# Nanobody recognition of a DUF4160 protein

The target is a DUF4160 domain-containing protein from Desulfovibrionaceae.

Target sequence: MGTIKRFGKVRLAVFGGEHGRAHFHLAGPGFQCSLDLETLEMLASDAPPAVLRQVREWARANHDVIMAAWEEWNE

Starting nanobody, numbered sequentially along the chain: QVQLVESGGGVVQPGRSLRLSCAASGSTSGVLVMGWYRQAPGKQRELVASIIIKNGRTNYADSVKGRFTISRDNSKNTMYLQMNSLKPEDTAVYYCYAFSRIGIDPSSREFEIYWGQGTQVTVSS

Folding the sequences together gives this model.
Amino acid sequence: MGTIKRFGKVRLAVFGGEHGRAHFHLAGPGFQCSLDLETLEMLASDAPPAVLRQVREWARANHDVIMAAWEEWNE
Amino acid sequence: QVQLVESGGGVVQPGRSLRLSCAASGSTSGVLVMGWYRQAPGKQRELVASIIIKNGRTNYADSVKGRFTISRDNSKNTMYLQMNSLKPEDTAVYYCYAFSRIGIDPSSREFEIYWGQGTQVTVSS
């Protein structure tokens, strides 16, 4: 697991040893979820709407960073 | 630790060109992405351009496509941003950044974004 960015108590990370389309994970107080890197759609579970909005804004602007981390650990 | 030093900013007239440089030093073997952000007064910092170190793939903000070119000199550990056909809207502080893996230990897998201190670009008539 590689932490890319923290939003207060929320952590955005990628995991190693995963396959399929590129995705990342959010973990925070009382929730865990995963999002597709290209579409930013929720793949699993749920997260607070305000967190999702903040994360999606950041991920959109930092797609290359998240993709590079995914490729480092999952190629 | 990665240290980043920007240079090449200045004041120019619209339509002119500038070339920004970003020299990277320190523990640079783990760097995965390098690029440029900019921040105009009263605005959020926005991505300008990036280059993926592994394969050289580049990405650009729509507002700079066709005018700006990011490149890298592998032998000098230096990244460049060639900025052509500059517009007043390009006025901002430009920041170099590097996204890097921290450490080589497989069990200690963290990433960090390093920032330079910024260089001012002002485009005015």
């Amino acid at each position: 697991m590689g932490t890319i960015k923290r939003f207060g108590k929320v952590r955005l990370a990628v995991f190693g040893g995963e396959h399929g389309r590129a995705h990342f994970h959010l973990a925070g107080p009382g929730f865990q979820c995963s999002l597709d890197l290209e579409t930013l759609e929720m793949l699993a579970s749920d997260a607070p709407p305000a967190v999702l909005r903040q994360v999606r804004e950041w991920a959109r602007a930092n797609h290359d960073v998240i993709m590079a981390a995914w490729e480092e650990w999952n190629e | 630790q990665v240290q980043l030093v920007e240079s090449g900013g200045g004041v120019v007239q619209p339509g002119r060109s500038l070339r920004l440089s970003c020299a990277a030093s320190g523990s640079t073997s783990g760097v995965l992405v390098m690029g440029w952000y900019r921040q105009a007064p009263g605005k959020q910092r926005e991505l300008v351009a990036s280059i993926i170190i592994k394969n050289g793939r580049t990405n650009y903000a729509d507002s700079v496509k066709g005018r700006f070119t990011i490149s890298r000199d592998n032998s000098k550990n230096t990244m460049y941003l060639q900025m052509n056909s500059l517009k007043p809207e390009d006025t901002a502080v430009y920041y170099c950044y590097a996204f890097s893996r921290i450490g080589i230990d497989p069990s200690s897998r963290e990433f960090e974004i390093y920032w330079g201190q910024g260089t001012q670009v002002t485009v005015s008539s």

All structures and effects on binding described here are computed, not measured.

## CDR3 and the target's helical face

The first step, R101Y, is computed to be favorable. Arg101, in the binder's CDR3, forms a salt bridge with target Glu72. Tyrosine gives up the charge but lies against Glu72 and hydrogen-bonds to both it and target Trp73. Further along the loop, binder Arg109 and Phe111 gain backbone hydrogen bonds with target Thr3, and binder Glu110 pairs with target Arg6. The benefit may therefore come from the seating of the whole loop as much as from the new ring. This design becomes the template, the running best on which the next mutations are made.

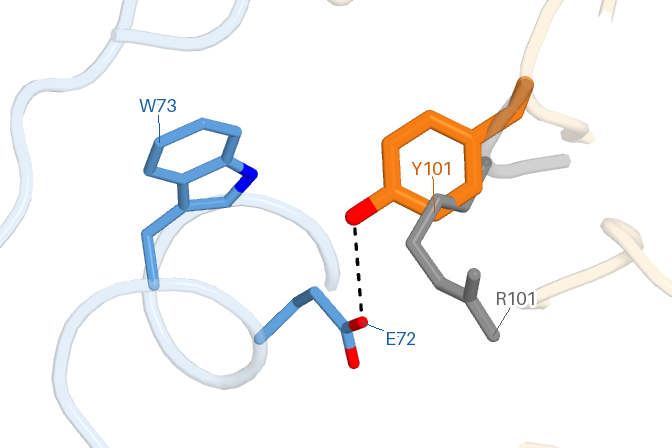
R101Y beside target Glu72 and Trp73, with the old side chain in gray, the new one in orange and target residues in blue. Only one of the repeated predictions is pictured each time, with dashes for its possible hydrogen bonds; the text goes by what most predictions agree on, which may be fewer bonds.

With R57T+R109K+I113V, predicted binding is far weaker, and the template stays as it is. In CDR2, Thr57 cannot replace the salt bridge from Arg57 to target Glu71. In CDR3, the shorter Val113 loses the hold of Ile113 on target Trp58 and Val65, whereas Lys109 keeps arginine's contacts with target Thr3 and Trp73. The losses at 57 and 113 are the likelier causes, although this step cannot separate the mutations.

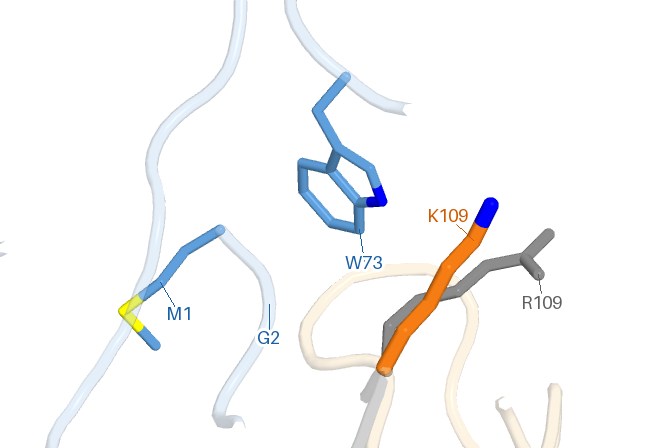
R109K, with target Met1, Gly2 and Trp73.

Y97A is predicted to bind much worse and is not kept. Tyr97, at the base of CDR3, only grazes target Asp64 and Val65, so its own contacts hardly explain the size of the penalty. With alanine there, however, binder Leu32 leaves target Glu72, binder Phe99 leaves target Ala69, and binder Tyr37 loses its hydrogen bond to the backbone of target Ala61. The larger side chain may support the residues around it.

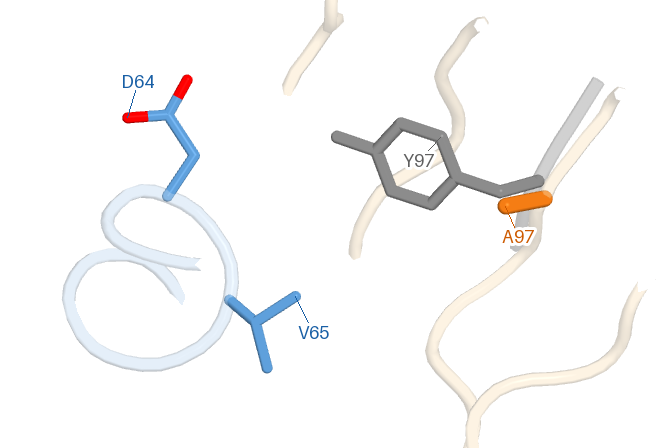
Y97A near target Asp64 and Val65.

## The edge of the target's N-terminal strand

The charge reversal E110R is computed to be strongly unfavorable, so the template keeps its glutamate. Glu110 in CDR3 forms a salt bridge with target Arg6, while arginine finds no lasting partner and would plausibly be repelled there. The adjacent backbone hydrogen bond between binder Arg109 and target Thr3 also disappears, suggesting that the ion pair helps hold the loop against the strand.

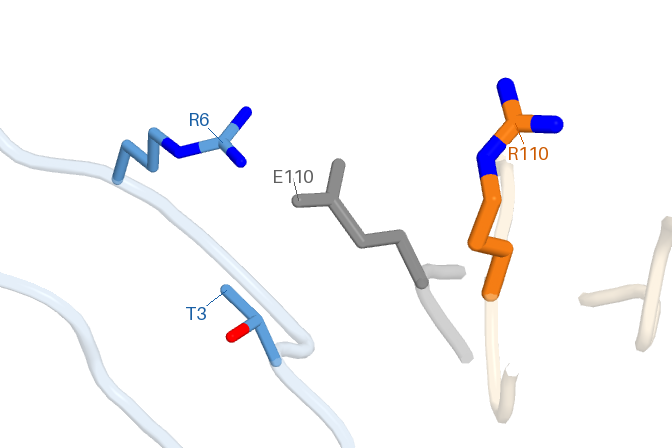
E110R, with target Thr3 and Arg6.

F111Y makes predicted binding stronger and enters the template. Like phenylalanine, Tyr111 rests on target Gly2, Ile4 and Ala69, spanning strand and helix, and pairs its backbone with target Thr3. Its added hydroxyl allows a hydrogen bond to target Trp73. The neighbors also trade partners: binder Arg109 gains a backbone bond with target Met1 and a salt bridge with target Glu72, while binder Tyr101 lets go of Glu72 and Trp73.

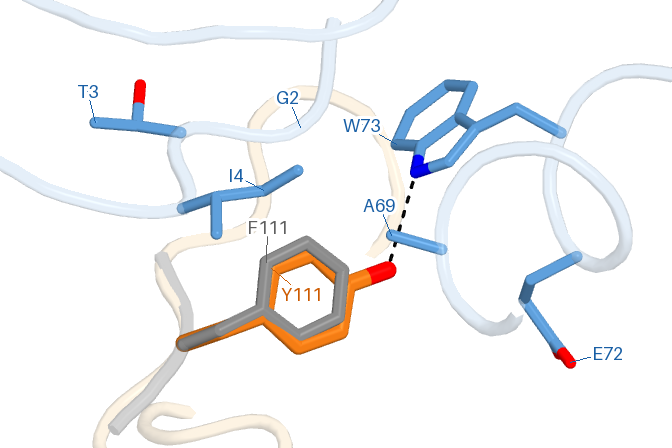
F111Y among target Gly2, Thr3, Ile4, Ala69, Glu72 and Trp73.

## Along the target helix, from Asp64 to Trp73

The CDR1 mutation V33Q is predicted to bind better and is carried forward. Val33 offers only a nonpolar contact with target Val65. The longer glutamine lies along target Asp64 and Ala68 and hydrogen-bonds to the Asp64 backbone, so its reach and polar tip both appear useful. Binder Ile52 also settles against target Ala68, and binder Tyr97 against Val65.

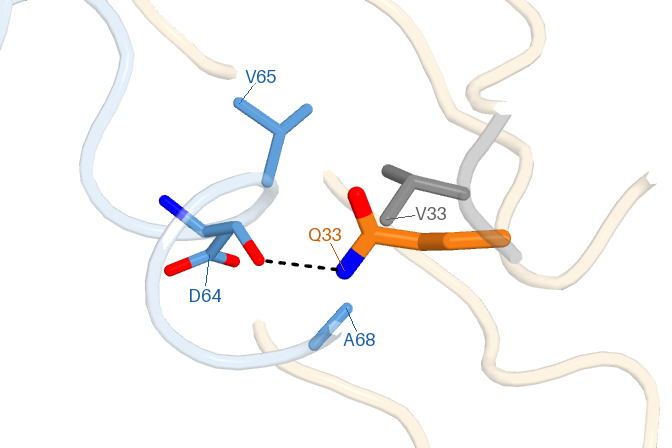
V33Q beside target Asp64, Val65 and Ala68.

The reversion Y111F leaves predicted binding about the same, and tyrosine remains in the template. Phe111 keeps the ring packing and backbone pairing but cannot make the hydrogen bond to target Trp73. Binder Tyr101 takes over that bond and returns to target Glu72, which may compensate. The advantage of the hydroxyl thus seems to depend on the rest of the design.

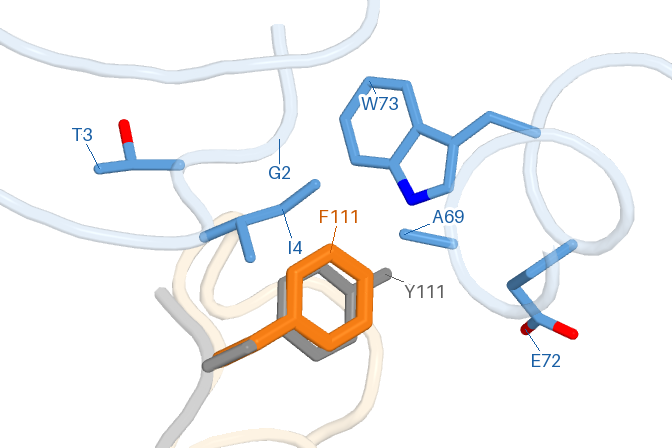
Y111F, with target Gly2, Thr3, Ile4, Ala69, Glu72 and Trp73.

Predicted binding is far weaker after S50N, which is set aside. Ser50 in CDR2 sits against target Asp64 and hydrogen-bonds to it. The asparagine variant cannot be placed reliably on the target, so its contacts are unknown. A reasonable inference is that a small hydroxyl fits beside the aspartate where a bulkier amide does not, even though both can donate a hydrogen bond.

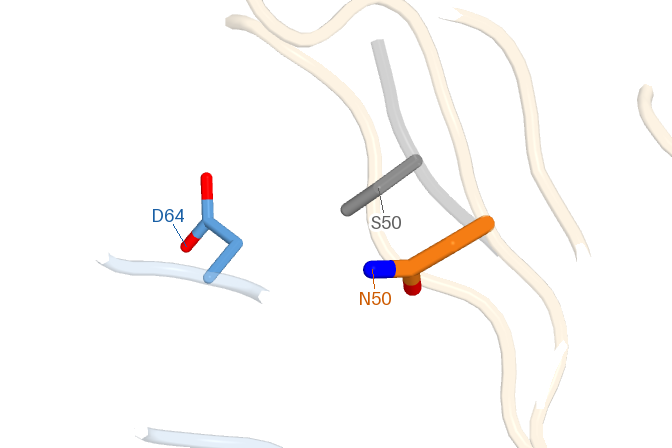
S50N and target Asp64.

## The CDR3 loop and the CDR1 rim

S107G+S108Y is computed to be favorable, and both mutations join the template. Neither of these CDR3 serines engages the target consistently. Gly107 now makes a backbone hydrogen bond with target Met1, while Tyr108 covers target Met1 and Thr3 and hydrogen-bonds to Thr3 and Arg6. Glycine's flexibility may let the loop follow the strand further as tyrosine supplies new surface, but neither mutation is tested alone.

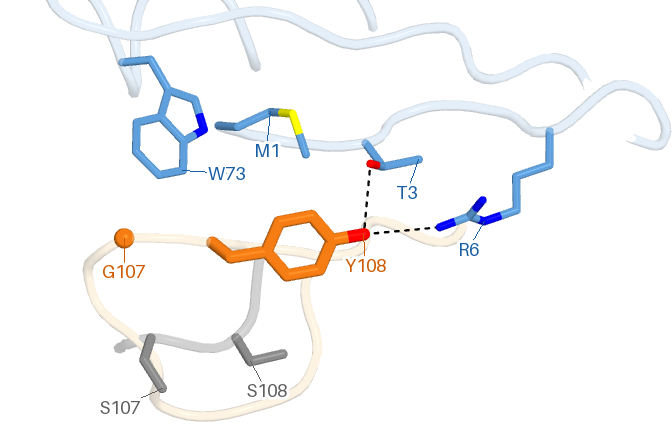
S107G+S108Y, with the old binder laid onto the new pose, near target Met1, Thr3, Arg6 and Trp73.

G30N is computed to be roughly neutral and is not adopted at this step. Neither glycine nor asparagine at this CDR1 position has a stable contact with the target. Nearby, binder Leu32 merely shifts from target Ala68 to Glu72.

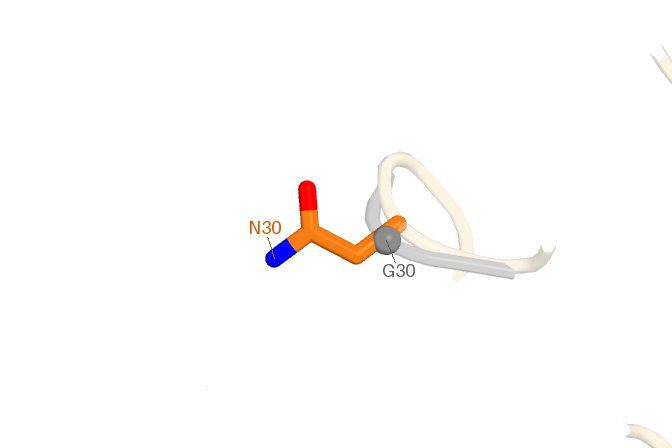
G30N, with no target residue close enough to be drawn.

Y111R is predicted to bind far worse, leaving the template unchanged. Binder Tyr111 fits against target Gly2, Thr3, Ile4 and Ala69 and bonds to Trp73. With arginine, no dependable arrangement of the complex emerges. A flexible, charged side chain is probably a poor substitute for a flat ring on this largely nonpolar patch.

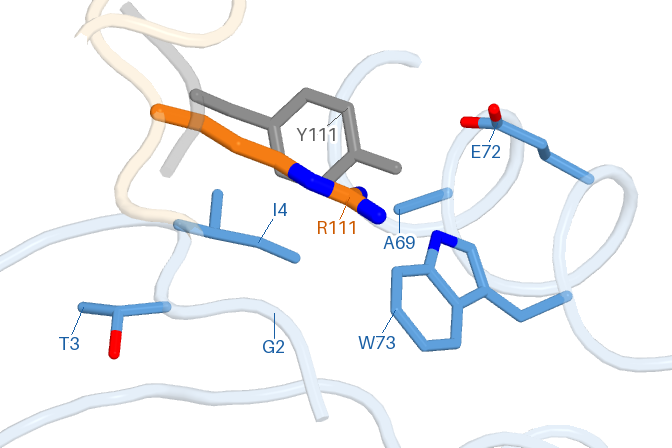
Y111R, with target Gly2, Thr3, Ile4, Ala69, Glu72 and Trp73.

For G30N+Y101R+G103L, predicted binding is stronger, and the combination becomes the template. Binder Tyr101 has no persistent target contact by this stage, and restoring arginine recovers a salt bridge and close contact with target Glu72. Binder Tyr111 also gains packing and a hydrogen bond there. Positions 30 in CDR1 and 103 in CDR3 have no regular partner before or after.

Arg101 is the most visible explanation, but indirect effects of the other mutations cannot be excluded. The contrast with the first step suggests that the preferred residue at 101 changes as the rest of CDR3 changes.

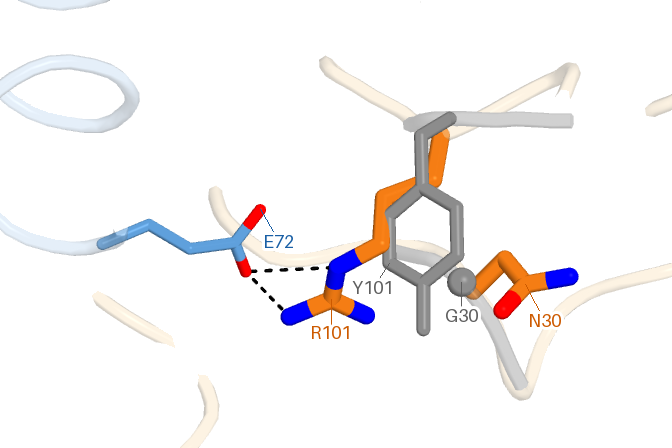
Y101R and G30N, shown with target Glu72.

## Packing sites around target Ile4 and Val65

Y111W is computed to be highly unfavorable and is dropped. Tryptophan keeps the backbone pairing with target Thr3 and a hydrogen bond to target Glu72, and even reaches target Val14, but it loses the bond to Trp73. Meanwhile binder Tyr108 loses its packing on target Met1 and its hydrogen bond to Thr3. Since phenylalanine also lacks the Trp73 bond and is tolerated, the likelier problem is that the larger ring disturbs the loop.

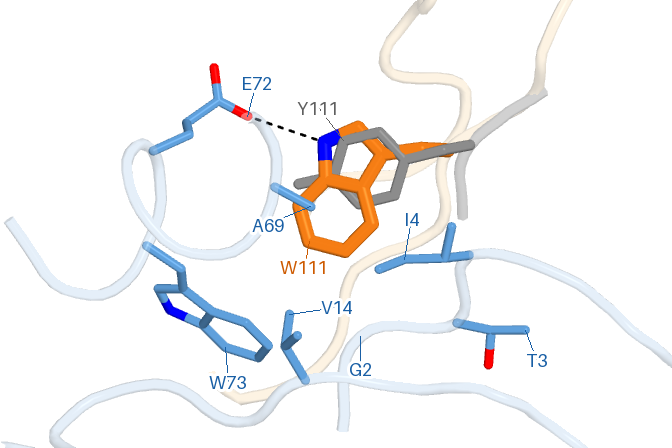
Y111W among target Gly2, Thr3, Ile4, Val14, Ala69, Glu72 and Trp73.

I113F makes predicted binding much weaker, so isoleucine stays. Ile113 in CDR3 touches both Trp58 and Val65 of the target, whereas phenylalanine retains only Val65. Binder Phe99 also loses target Ala68 and Ala69, and new hydrogen bonds from binder Gln33 and Tyr37 do not offset the change. The smaller valine likewise loses Trp58, which suggests that this site selects for shape as well as hydrophobicity.

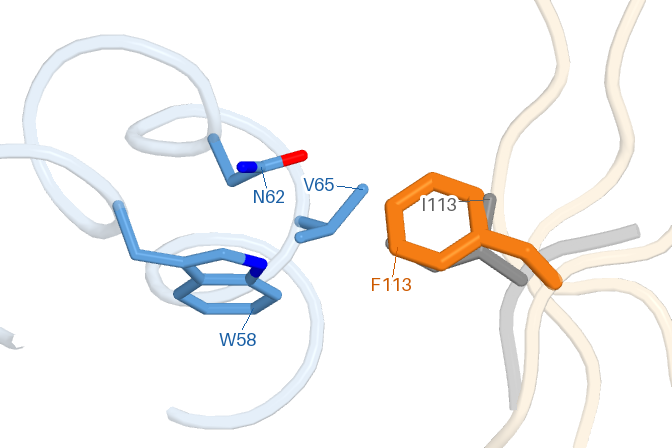
I113F beside target Trp58, Asn62 and Val65.

With Y97Q, predicted binding is essentially unchanged, and the template retains Tyr97. The ring rests on target Val65, which glutamine only brushes. Binder Gln33 and Leu47 lose some contact with the target helix, while binder Leu32 gains target Glu72 and binder Asn55 bonds to target Glu71. Taken with the alanine result, this implies that position 97 needs some bulk but need not be aromatic.

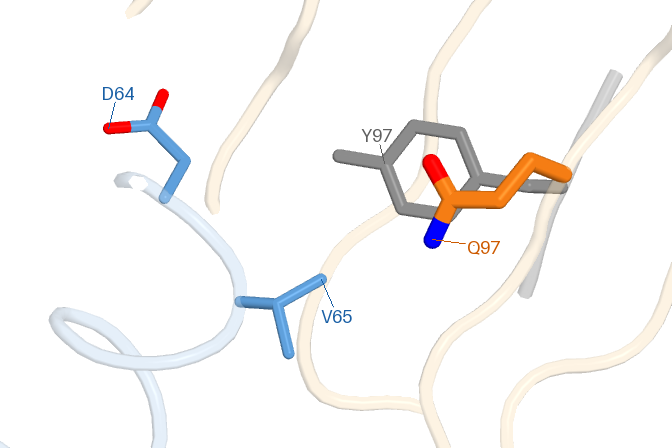
Y97Q near target Asp64 and Val65.

## Where the target's two ends meet

R109H is predicted to bind about as well as the template, which keeps arginine. Histidine preserves this CDR3 residue's backbone hydrogen bonds with target Met1 and Thr3 and its contact with target Trp73. A hydrogen bond replaces the salt bridge to target Glu72. Backbone pairing appears to matter more here than a full positive charge.

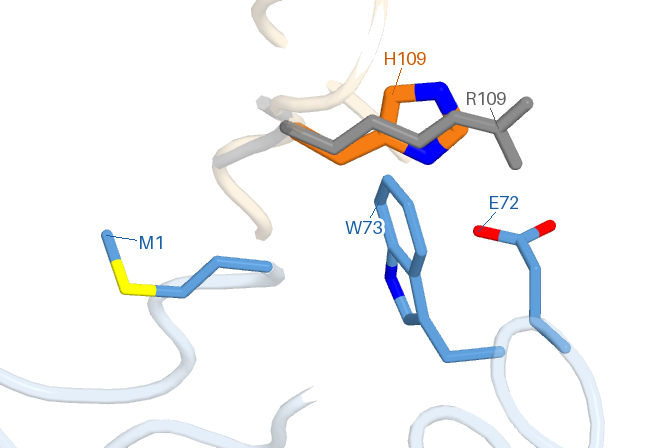
R109H, with target Met1, Glu72 and Trp73.

G107A+Y111R is computed to be very unfavorable and is not kept. In the template, binder Gly107 pairs with the backbone of target Met1, and binder Tyr111 links the target's strand to its helix. The variant yields no trustworthy model in which to trace new contacts. Y111R alone carries a large penalty in an earlier template and could account for this one, so the effect of Ala107 remains unknown.

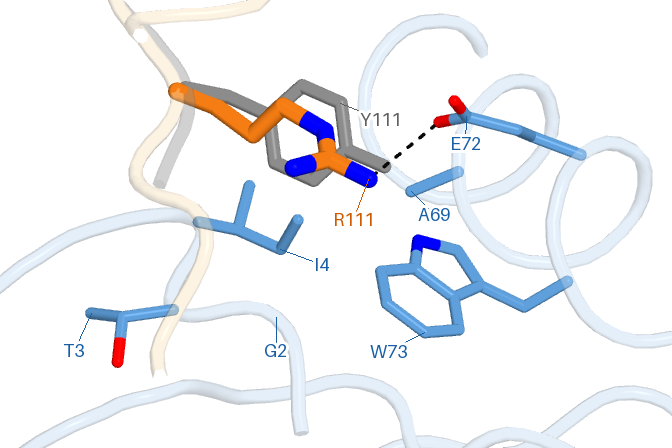
Y111R from the double mutation, with target Gly2, Thr3, Ile4, Ala69, Glu72 and Trp73.

## The interface as a whole

The best design overall carries G30N+V33Q+G103L+S107G+S108Y+F111Y, with position 101 back at its original arginine. It is predicted to bind far better than the starting nanobody, and its interface is modelled with confidence.

Final sequence: QVQLVESGGGVVQPGRSLRLSCAASGSTSNVLQMGWYRQAPGKQRELVASIIIKNGRTNYADSVKGRFTISRDNSKNTMYLQMNSLKPEDTAVYYCYAFSRILIDPGYREYEIYWGQGTQVTVSS

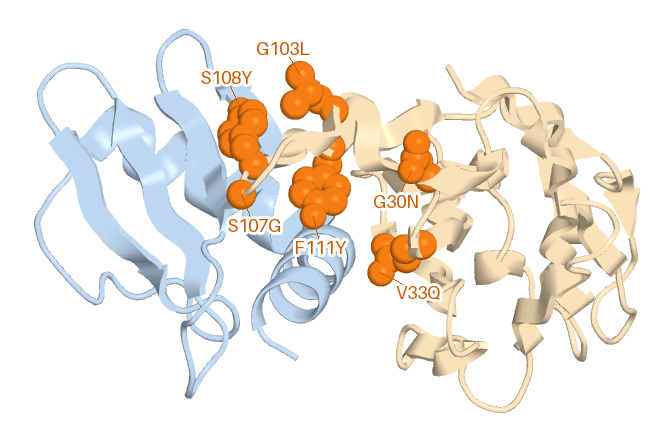
The whole final complex, with the target in pale blue, the binder in pale orange and side chains that differ from the start as orange spheres.

The predictions favor a binder that holds the target's N-terminal strand and C-terminal helix together. Along the strand, binder residues 107, 109 and 111 pair their backbones with target Met1 and Thr3, Tyr108 adds ring packing, and an acidic residue at 110 meets target Arg6. Binder position 111 is best filled by a single aromatic ring, with tyrosine equal to or better than phenylalanine.

On the helical face, the favored design places binder Ser50, Asn59 and Gln33 as polar partners around target Asp64. Binder Phe99 covers the nonpolar patch of target Ile4, Val65, Ala68 and Ala69, and binder Ile113 fits against target Trp58 and Val65. Binder arginines at 57 and 101 pair with target Glu71 and Glu72.

The predictions tolerate asparagine at binder position 30, glutamine at 97 and histidine at 109. They argue against a positive charge at 110 or 111, against trimming 97 to alanine, and against enlarging closely fitted residues to asparagine at 50, tryptophan at 111 or phenylalanine at 113.